Scientist: The target is a DUF4352 domain-containing protein from Bacillales: MKSKLLRSVIGGTLLLTLTACGDAEVQKVNGEKQEESAPKEETTQPEFYKLGETISVDGMEVTVHSASWGTPVAGVEPQGGKVLRLEVTATNNSSDNGFIDSTEFDVATPDGTMAEEYFGNDDANMFGGEIKKSKQIKGVLEFDVTEADFYEVYYEPSFTLKENAEVKWKVEKSEVK

The starting binder is an antibody Fv, numbered sequentially along each chain: VH: QVQLQESGPGLVKPSETLSLTCTVSGTSYSFPLWHWVRQAPGKGLEWLGVIDNDGNTKYNTPFTSRLTISVDTSKNQFSLKLSSVTAADTAVYYCAREMSWVIDHWGQGTLVTVSS VL: EIVLTQSPDFQSVTPKEKVTITCRASQSIGKSLHWYQQKPDQSPKLLIKHASTLESGIPSRFSGSGSGTDFTLTINSLEAEDAATYYCQQNYDFPYTFGQGTKLEIK

Backbone model:
């Protein structure tokens, strides 16, 4: 779902059942290649990932590479005064076709306010579509934001009802170029 | 163009199981969510439940004990079973597709009457 | 469960007039609200997605606005073919819910 503020706390992990019904497989795939212990005892994914970290959600590998201040288009001024521009790559490393779309991404400011998409630039928010196995899509997202100390970038797949499929990156203001 | 079509018996006896199938055709979309929605005569729309292509489901609260939704991706079909029906289950039943967080296509609907 | 309350329940309208239909959610749902048109004996048709985005192929006389709890569907110059029942729908959280509907008739 698109609610970031009303997320229920999930209870403890079961002991012996490996039934994956209801939970998406989320893991970081770049930057920190450490041997995983079996059984699955990941202490949970971090609350937020960093820019440049690639996260796999059921084999869809998503990276928010960078953030910058986008250039407002004349006559289409951002209501919050700033355009947050994000460069994103999705690579399908699953066994089937995959899907991703710009509407699966959201941005929040520290006060929990969800930002609107900024549609002034022709190259932004056209990110998405079906991705064949082993292929990738690159794109740009732009959001209408107020200036803030940090931004939370959310990705939630629209094609699954599995729990815990949401991924979050934190973008510090100092990282926005 | 995606097309959805409901099929199944139009008349079901009380206490029996209502069973419908939605057949999906047109352009191939591998990653939608599949919904069932109904509308009693003269009434509004009532969401019943949803299934993804892996078989995970969510059901509306009043139906959790009676409703089963299933999917057969090899046949491009998903189905609804509603057990222990009464006259209150008389409605037009719609299947629908959700894509990119919006239900964007609906079947034509099929009337199911629950009567002796 | 998120309740959507539409207003009015019914409206009889003269062609070319502006029509405003409201939908209020029982809690904040961001922009996870969509508008559907249902003509007699037809299935619903998507008009407005994500509160304000016009669906492809829908006439520009339709527009949507709002976020959070208060949403509006506007028909700026009513045509005879717009006689229908209009529903708002939320997919912010399960279960998905619809408003009770607003029936528009043409005088």
């Amino acid at each position: 779902m698109k609610s970031k503020l009303l997320r229920s706390v999930i209870g403890g992990t079961l002991l012996l059942t490996l039934t994956a019904c209801g939970d998406a497989e989320v893991q970081k795939v770049n930057g920190e290649k450490q041997e995983e212990s079996a059984p699955k005892e990941e202490t949970t994914q971090p609350e937020f990932y960093k820019l440049g970290e690639t996260i796999s959600v059921d084999g869809m590998e998503v990276t928010v590479h960078s953030a910058s201040w986008g250039t407002p288009v004349a006559g289409v001024e951002p209501q919050g005064g700033k355009v947050l521009r994000l460069e994103v790559t999705a690579t399908n490393n699953s066994s089937d076709n995959g899907f991703i779309d710009s509407t699966e991404f959201d941005v929040a400011t520290p006060d929990g306010t969800m930002a609107e998409e900024y549609f002034g630039n022709d190259d932004a928010n056209m990110f998405g579509g079906e991705i064949k196995k082993s292929k990738q899509i690159k794109g740009v997202l732009e959001f209408d934001v107020t200036e803030a100390d940090f931004y939370e970038v959310y990705y939630e797949p629209s094609f699954t009802l599995k729990e815990n499929a949401e991924v979050k990156w934190k973008v510090e203001k100092s990282e926005v170029k | 163009q995606v097309q959805l079509q409901e099929s199944g018996p139009g008349l079901v006896k009380p206490s029996e199981t209502l069973s419908l199938t939605c057949t999906v055709s047109g352009t191939s979309y591998s990653f939608p969510l599949w919904h069932w929605v109904r509308q009693a005569p003269g009434k509004g729309l009532e969401w019943l439940g949803v299934i993804d292509n892996d078989g995970n489901t969510k059901y509306n609260t009043p139906f959790t004990s009676r409703l089963t939704i299933s999917v057969d991706t090899s046949k491009n079909q998903f189905s609804l079973k509603l057990s222990s029906v009464t006259a209150a289950d008389t409605a037009v039943y719609y299947c629908a597709r959700e894509m990119s967080w919006v239900i964007d296509h609906w079947g034509q609907g099929t009337l199911v009457t629950v009567s002796s | 469960e998120i309740v959507l309350t539409q207003s009015p329940d019914f409206q009889s309208v003269t062609p070319k007039e502006k029509v405003t239909i409201t939908c209020r959610a029982s809690q904040s749902i961001g922009k996870s609200l969509h508008w559907y048109q249902q003509k007699p004996d037809q299935s619903p048709k998507l008009l407005i997605k994500h509160a304000s985005t016009l669906e492809s192929g829908i006439p520009s006389r339709f527009s949507g606005s709002g976020s959070g709890t208060d949403f509006t569907l506007t028909i700026n110059s009513l045509e005879a073919e717009d006689a229908a029942t209009y529903y708002c729908q939320q997919n912010y959280d399960f279960p998905y819910t619809f408003g009770q509907g607003t029936k528009l008739e043409i005088k």

How does it sit?

Colleague: All structures and binding effects here are computed predictions, not laboratory measurements. Heavy-chain L33, V50, D52 and K58 join light-chain F94 around target L161, in a loop. Heavy-chain F31 and M99 meet target F99 on a strand, while heavy-chain W101 lies against target K2, E156, P157 and S158.

Scientist: Characterise the outcome of heavy-chain W101->D, which replaces that CDR-H3 tryptophan.

Colleague: Predicted binding is greatly impaired, and the mutant cannot be placed reliably. Aspartate probably fails both by removing a broad packing surface and by bringing negative charge near target E156. The start remains the parent sequence, the best so far, against which the next mutant is judged.

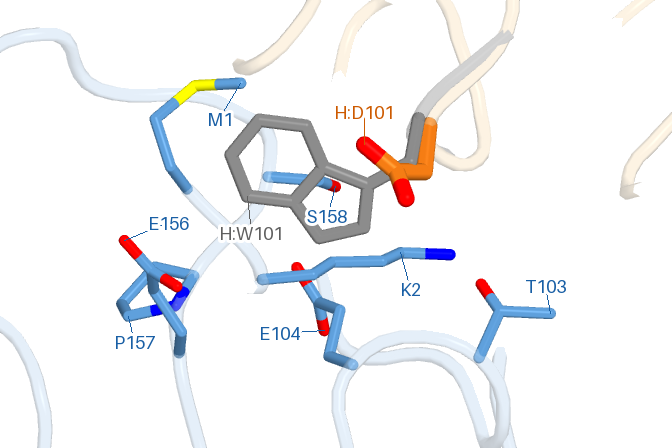
Heavy-chain W101->D laid onto the parent pose near target E156, P157 and S158, with the old side chain gray, the new one orange and target residues blue. In every panel, a dashed line is a polar contact in that particular model; the text follows the consensus of the predictions, so the two can differ.

Scientist: Light-chain S32 grazes target K2. Give me a call on S32->E: keep, cut, or indifferent?

Colleague: Indifferent; modelled binding is flat, so serine stays. Glutamate forms a salt bridge with target K2, but that may only repay the cost of pulling both charges from water.

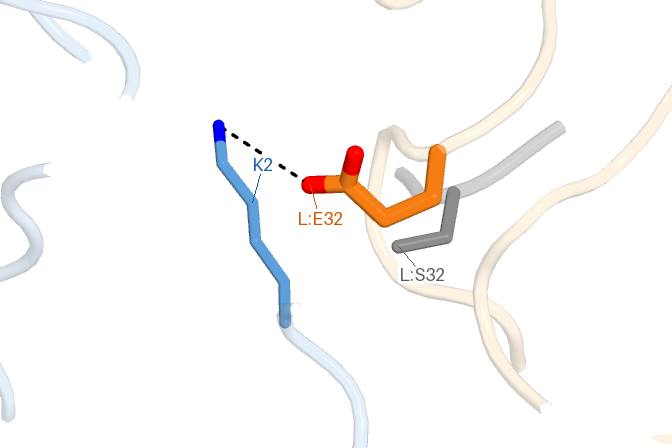
Light-chain S32->E beside target K2.

Scientist: Light-chain N91, in CDR-L3, has no consistent target contact. Is N91->S likely to be harmful?

Colleague: No, it is predicted to help, and it enters the parent sequence. Serine makes no lasting contact either. However, heavy-chain W101 trades target K2 for packing and a backbone hydrogen bond at T103, while heavy-chain L33 leaves target T160. The benefit may be indirect, through how the tryptophan settles.

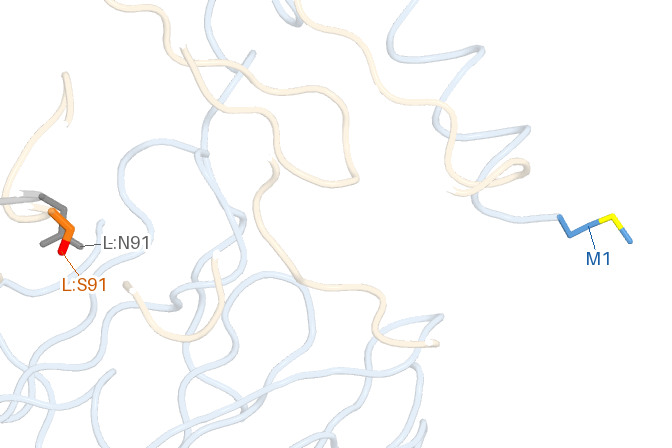
Light-chain N91->S with target M1.

Scientist: Heavy-chain N53, in CDR-H2, also lacks a regular partner. What happens with N53->S?

Colleague: Predicted binding increases, and the mutation is carried forward. Serine stays clear of the target, and heavy-chain F31 loses its contact with target F159, so the contacts don't explain the gain.

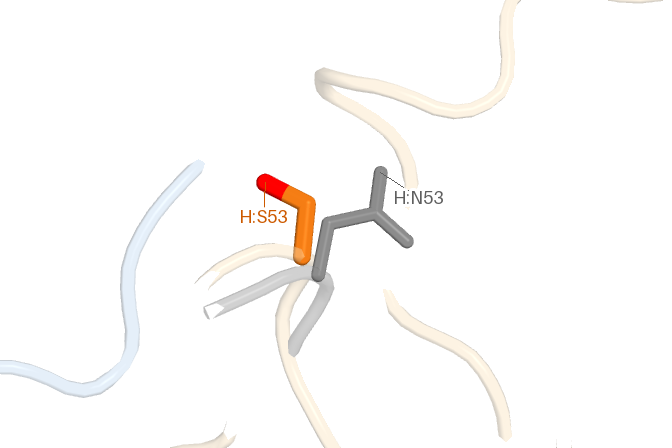
Heavy-chain N53->S, with no target residue near enough to draw.

Scientist: Light-chain F94 rests against target L161. How would you characterise F94->Q?

Colleague: Computed binding is essentially unchanged, and phenylalanine stays. Glutamine only brushes target L161, suggesting that the heavy chain supplies most of the grip on that leucine.

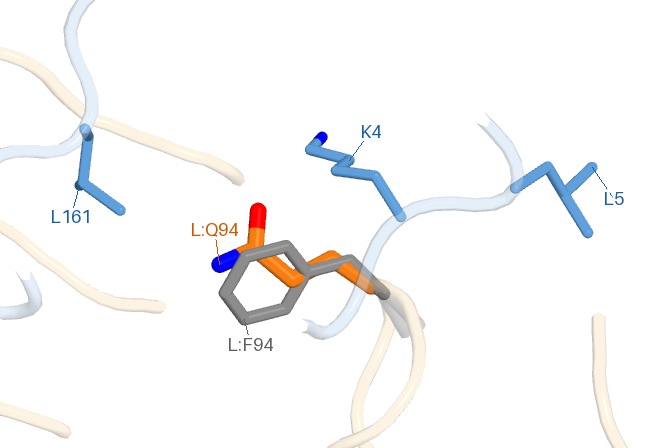
Light-chain F94->Q with target K4, L5 and L161.

Scientist: In CDR-H1, heavy-chain S28 skims target N97 and E130, while heavy-chain F31 covers target N97, G98, F99 and E130. Your call on S28->T + F31->P?

Colleague: Cut; predicted binding worsens. Threonine holds no contact, and proline just reaches target N97 and F159. Heavy-chain Y29 picks up target E130, but heavy-chain S30 loses its hydrogen bond to the target N97 backbone. Losing the aromatic ring or constraining the loop could be responsible, though neither mutation is isolated.

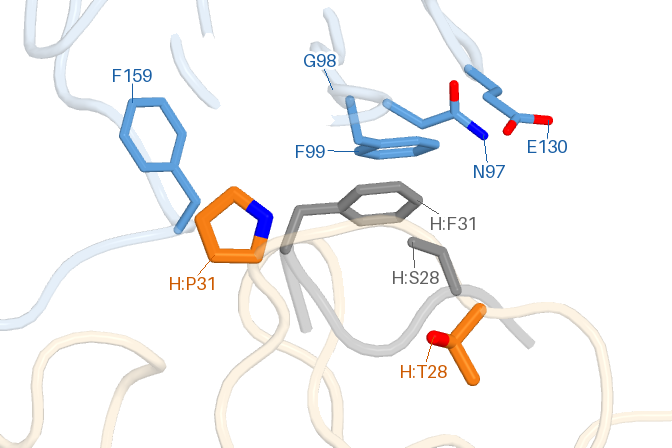
Heavy-chain S28->T + F31->P with target N97, G98, F99, E130 and F159.

Scientist: Heavy-chain K58 lies along target L161 and forms a salt bridge with target E163. Is K58->Q likely to hurt?

Colleague: Yes, it is predicted to be harmful, so lysine stays. Glutamine loses the salt bridge and only grazes target C21 and L161. A new hydrogen bond from heavy-chain N56 to the target G22 backbone apparently cannot replace lysine's charge and long aliphatic stem.

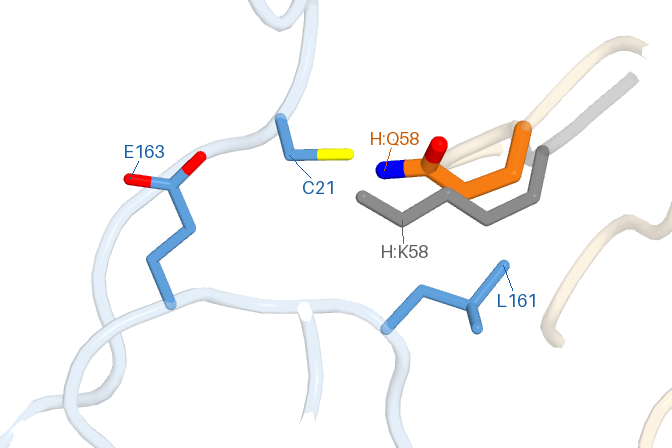
Heavy-chain K58->Q with target C21, L161 and E163.

Scientist: Heavy-chain W101 now touches target M1, K2, T103, E104 and E156 through S158, and hydrogen-bonds to the T103 backbone. What happens if we introduce W101->F?

Colleague: Predicted binding stays about level, and the parent sequence stands. Phenylalanine lacks the hydrogen bond but still meets target K2, E104, E156 and S158. An aromatic face seems to provide most of what this site needs.

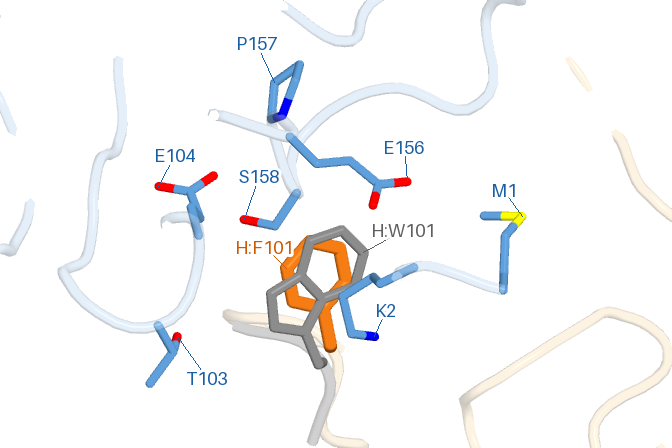
Heavy-chain W101->F with target K2, T103, E104, E156 and S158.

Scientist: Heavy-chain D52 contacts target T160 and L161, hydrogen-bonding to the latter's backbone, while heavy-chain K58 engages target L161 and E163. Characterise D52->N + K58->E.

Colleague: Modelled binding is severely impaired, and the pair is dropped. No dependable pose emerges. Glutamate may repel target E163, and asparagine may accept the backbone hydrogen bond less well, but their shares cannot be separated.

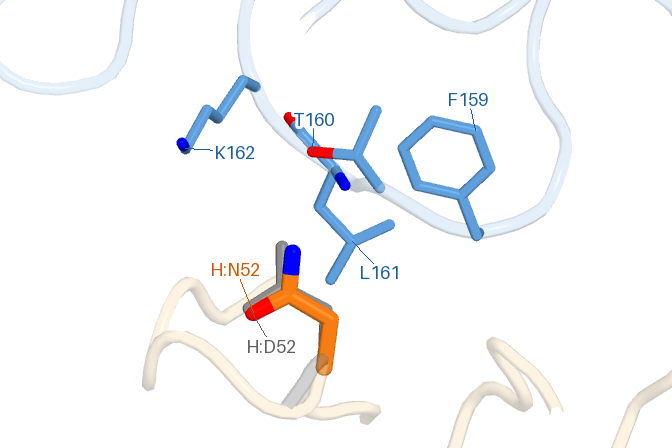
Heavy-chain D52->N laid onto the parent pose beside target F159 through K162.

Scientist: Heavy-chain W101 spans the patch around target T103 and E156, and light-chain K31 touches target E116. Keep, cut, or indifferent on heavy-chain W101->R + light-chain K31->R?

Colleague: Cut; computed binding worsens. Heavy-chain R101 touches target S158 and makes a salt bridge and backbone hydrogen bond with E156, while light-chain R31 moves to target F119. The pose shifts, and heavy-chain F31 exchanges target F99 and E130 for D96. The new polar bonds probably don't repay the lost packing, though either mutation could contribute.

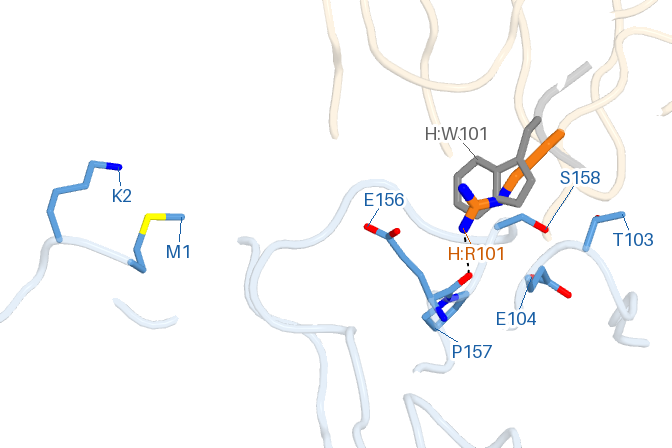
Heavy-chain W101->R with target T103, E104, E156 and S158.

Scientist: Light-chain Y96 has no persistent target contact. Is Y96->W likely to be harmful?

Colleague: Yes, weaker binding is expected, so tyrosine stays. The new ring finds no partner either. Heavy-chain S30 gains a hydrogen bond to target D96, but heavy-chain W101 loses target P157 and its T103 backbone bond, and heavy-chain D52 loses target T160. The extra bulk may displace neighbouring loops.

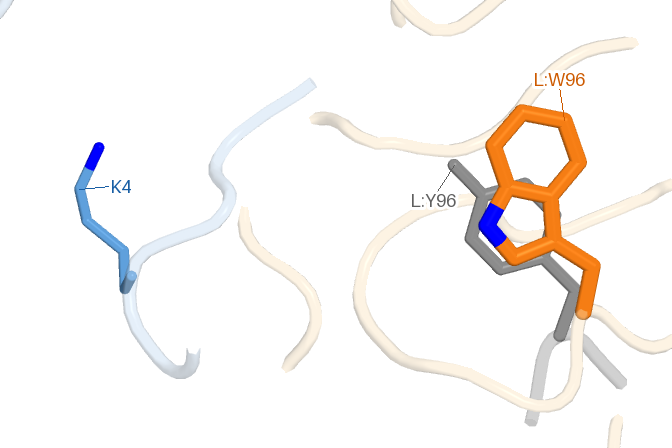
Light-chain Y96->W with target K4.

Scientist: Heavy-chain M99 and S100 both touch target F99, and the serine also contacts and hydrogen-bonds to target D101. What happens with M99->L + S100->L?

Colleague: Predicted binding increases, and both join the parent sequence. Heavy-chain L99 keeps target F99, while heavy-chain L100 gives up the hydrogen bond and spreads over target F99, I100, D101 and E104. CDR-H1 also rearranges: heavy-chain S28 replaces S30 in bonding to the target N97 backbone, and heavy-chain S28 and the Y29 backbone bond to target D96. Broader nonpolar coverage of the strand plausibly helps, but neither leucine can be credited alone.

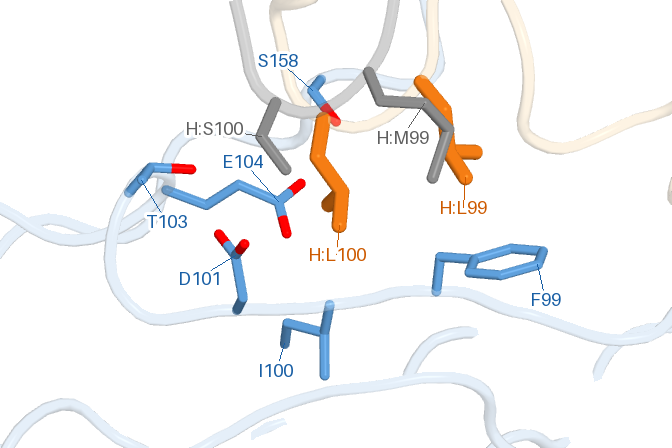
Heavy-chain M99->L + S100->L with target F99, I100, D101 and E104.

Scientist: Light-chain Y92 lightly touches target M1, K2 and S3. Characterise Y92->F.

Colleague: Predicted binding is about the same, so tyrosine remains. Without the hydroxyl those glancing contacts fade, suggesting they contribute little.

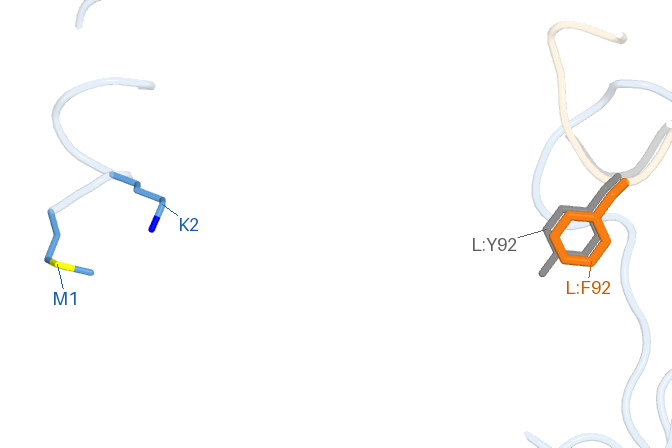
Light-chain Y92->F with target M1 and K2.

Scientist: Light-chain S91 still has no firm contact. What's your call on S91->D?

Colleague: Indifferent; modelled binding is flat, and serine stays. Aspartate brushes target M1, heavy-chain L33 regains target T160, and heavy-chain W101 loses a hydrogen bond to target T103. These may cancel. Since aspartate is about as large as asparagine, size alone seems unlikely to explain serine's earlier advantage.

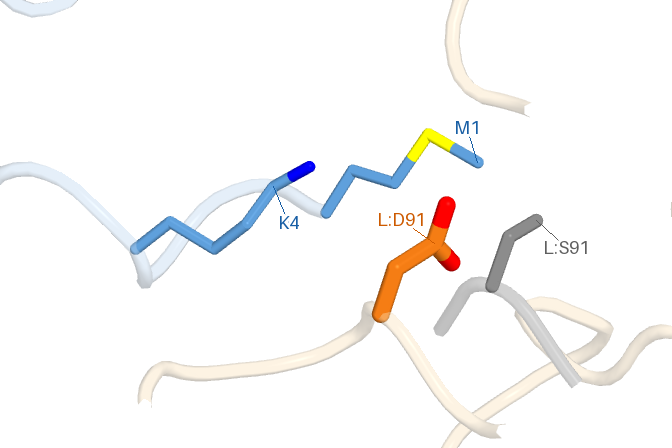
Light-chain S91->D with target M1 and K4.

Scientist: Heavy-chain W101 now contacts target K4, T103, E104 and E156 through S158, with hydrogen bonds to T103. Light-chain D93 has no stable partner. Is heavy-chain W101->R + light-chain D93->S likely to hurt?

Colleague: Yes, it is predicted to, and neither is kept. Arginine bonds to the backbones of target E156 and P157 but packs only against S158, while the serine stays unengaged. Lost aromatic packing would fit the other tryptophan replacements, although arginine again isn't tested alone.

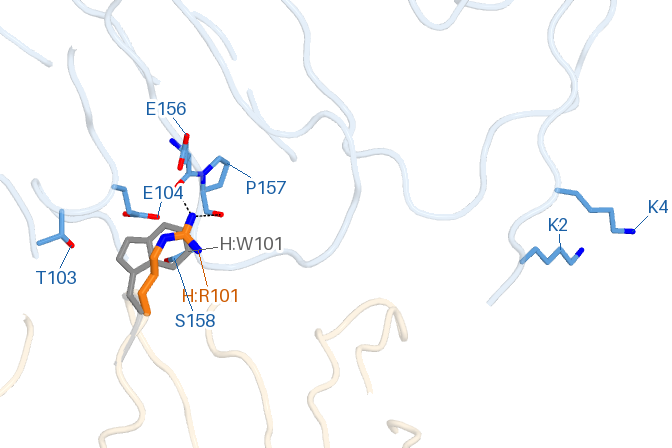
Heavy-chain W101->R with target K4, T103, E156, P157 and S158.

Scientist: Heavy-chain Y29 hydrogen-bonds to target D96 through its own backbone. Suppose we introduce Y29->R?

Colleague: Computed binding decreases, so tyrosine stays. Arginine makes no lasting contact despite the nearby acid. The heavy-chain S30 backbone also lets go of target D96, and heavy-chain W101 loses a bond to target T103, though the light-chain Y92 backbone gains one to target S3. Tyrosine may help by shaping the loop so that its backbone faces the target.

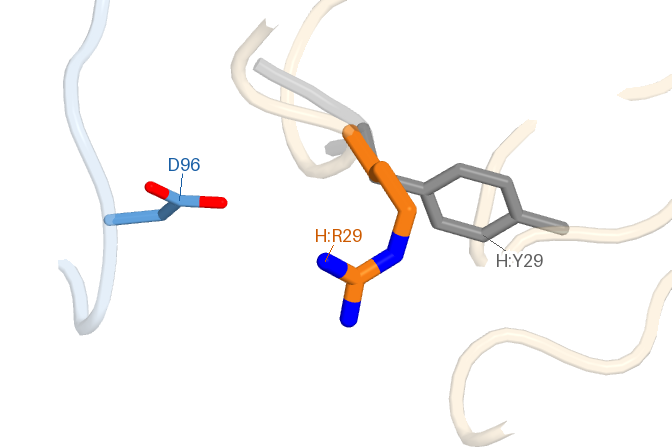
Heavy-chain Y29->R with target D96.

Scientist: Heavy-chain S28 hydrogen-bonds to target D96 and the N97 backbone. Characterise S28->Y.

Colleague: Predicted binding is greatly impaired, and serine is retained. Tyrosine merely skims target N97 and E130, and heavy-chain Y29 and S30 lose their bonds to target D96 too. The ring probably puts its hydroxyl too far out and crowds a closely fitted network.

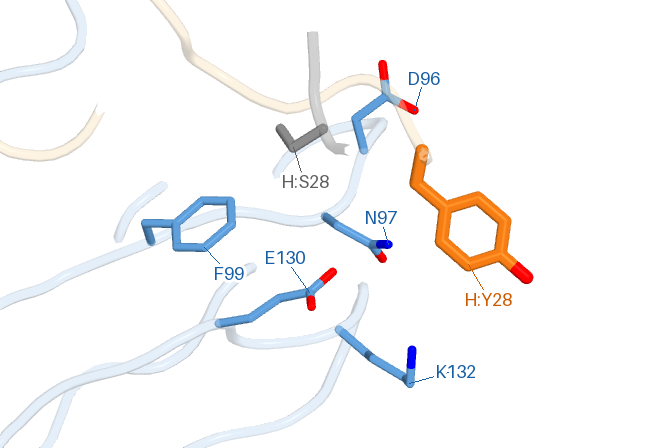
Heavy-chain S28->Y with target D96, N97 and E130.

Scientist: Which design is best overall?

Colleague: The one with heavy-chain N53->S + M99->L + S100->L and light-chain N91->S: VH: QVQLQESGPGLVKPSETLSLTCTVSGTSYSFPLWHWVRQAPGKGLEWLGVIDSDGNTKYNTPFTSRLTISVDTSKNQFSLKLSSVTAADTAVYYCARELLWVIDHWGQGTLVTVSS VL: EIVLTQSPDFQSVTPKEKVTITCRASQSIGKSLHWYQQKPDQSPKLLIKHASTLESGIPSRFSGSGSGTDFTLTINSLEAEDAATYYCQQSYDFPYTFGQGTKLEIK

It is predicted to bind far better than the start, with a confidently modelled interface.

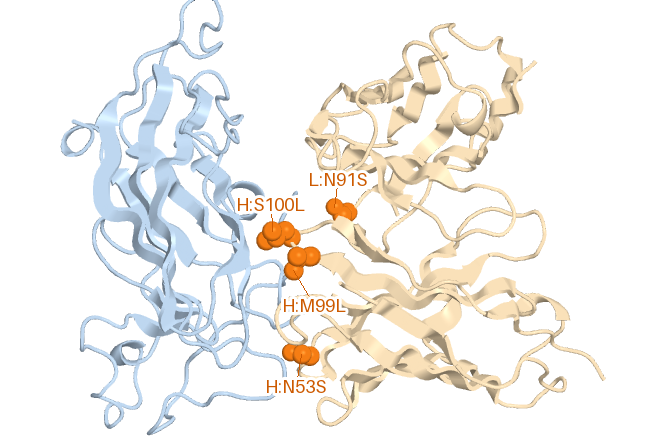
The final complex, with the target pale blue, the binder pale orange and side chains that differ from the start as orange spheres.

Scientist: So what does this target want from a binder?

Colleague: The predictions favor an interface carried mainly by the heavy chain. In CDR-H3, that means leucines at 99 and 100, taken together, over the target F99 strand, and an aromatic at 101, tryptophan or phenylalanine, against target E104, E156 and S158. In CDR-H1, they favor small, polar S28, with Y29 and S30 completing the hydrogen bonds to target D96, and the heavy-chain F31 ring over target N97 through F99. Around target L161, they favor nonpolar heavy-chain L33 and V50, D52 as a hydrogen-bond acceptor, and long K58, which packs there even though its salt bridge is absent from the final model.

Serines at heavy-chain 53 and light-chain 91 are favored without direct contact, and aspartate does about as well at the latter. Light-chain 32, 92 and 94 tolerate the changes tried. The predictions argue against extra bulk at heavy-chain 28 or light-chain 96, arginine at heavy-chain 29, replacing heavy-chain K58, and exchanging the aromatic at heavy-chain 101 for a charge.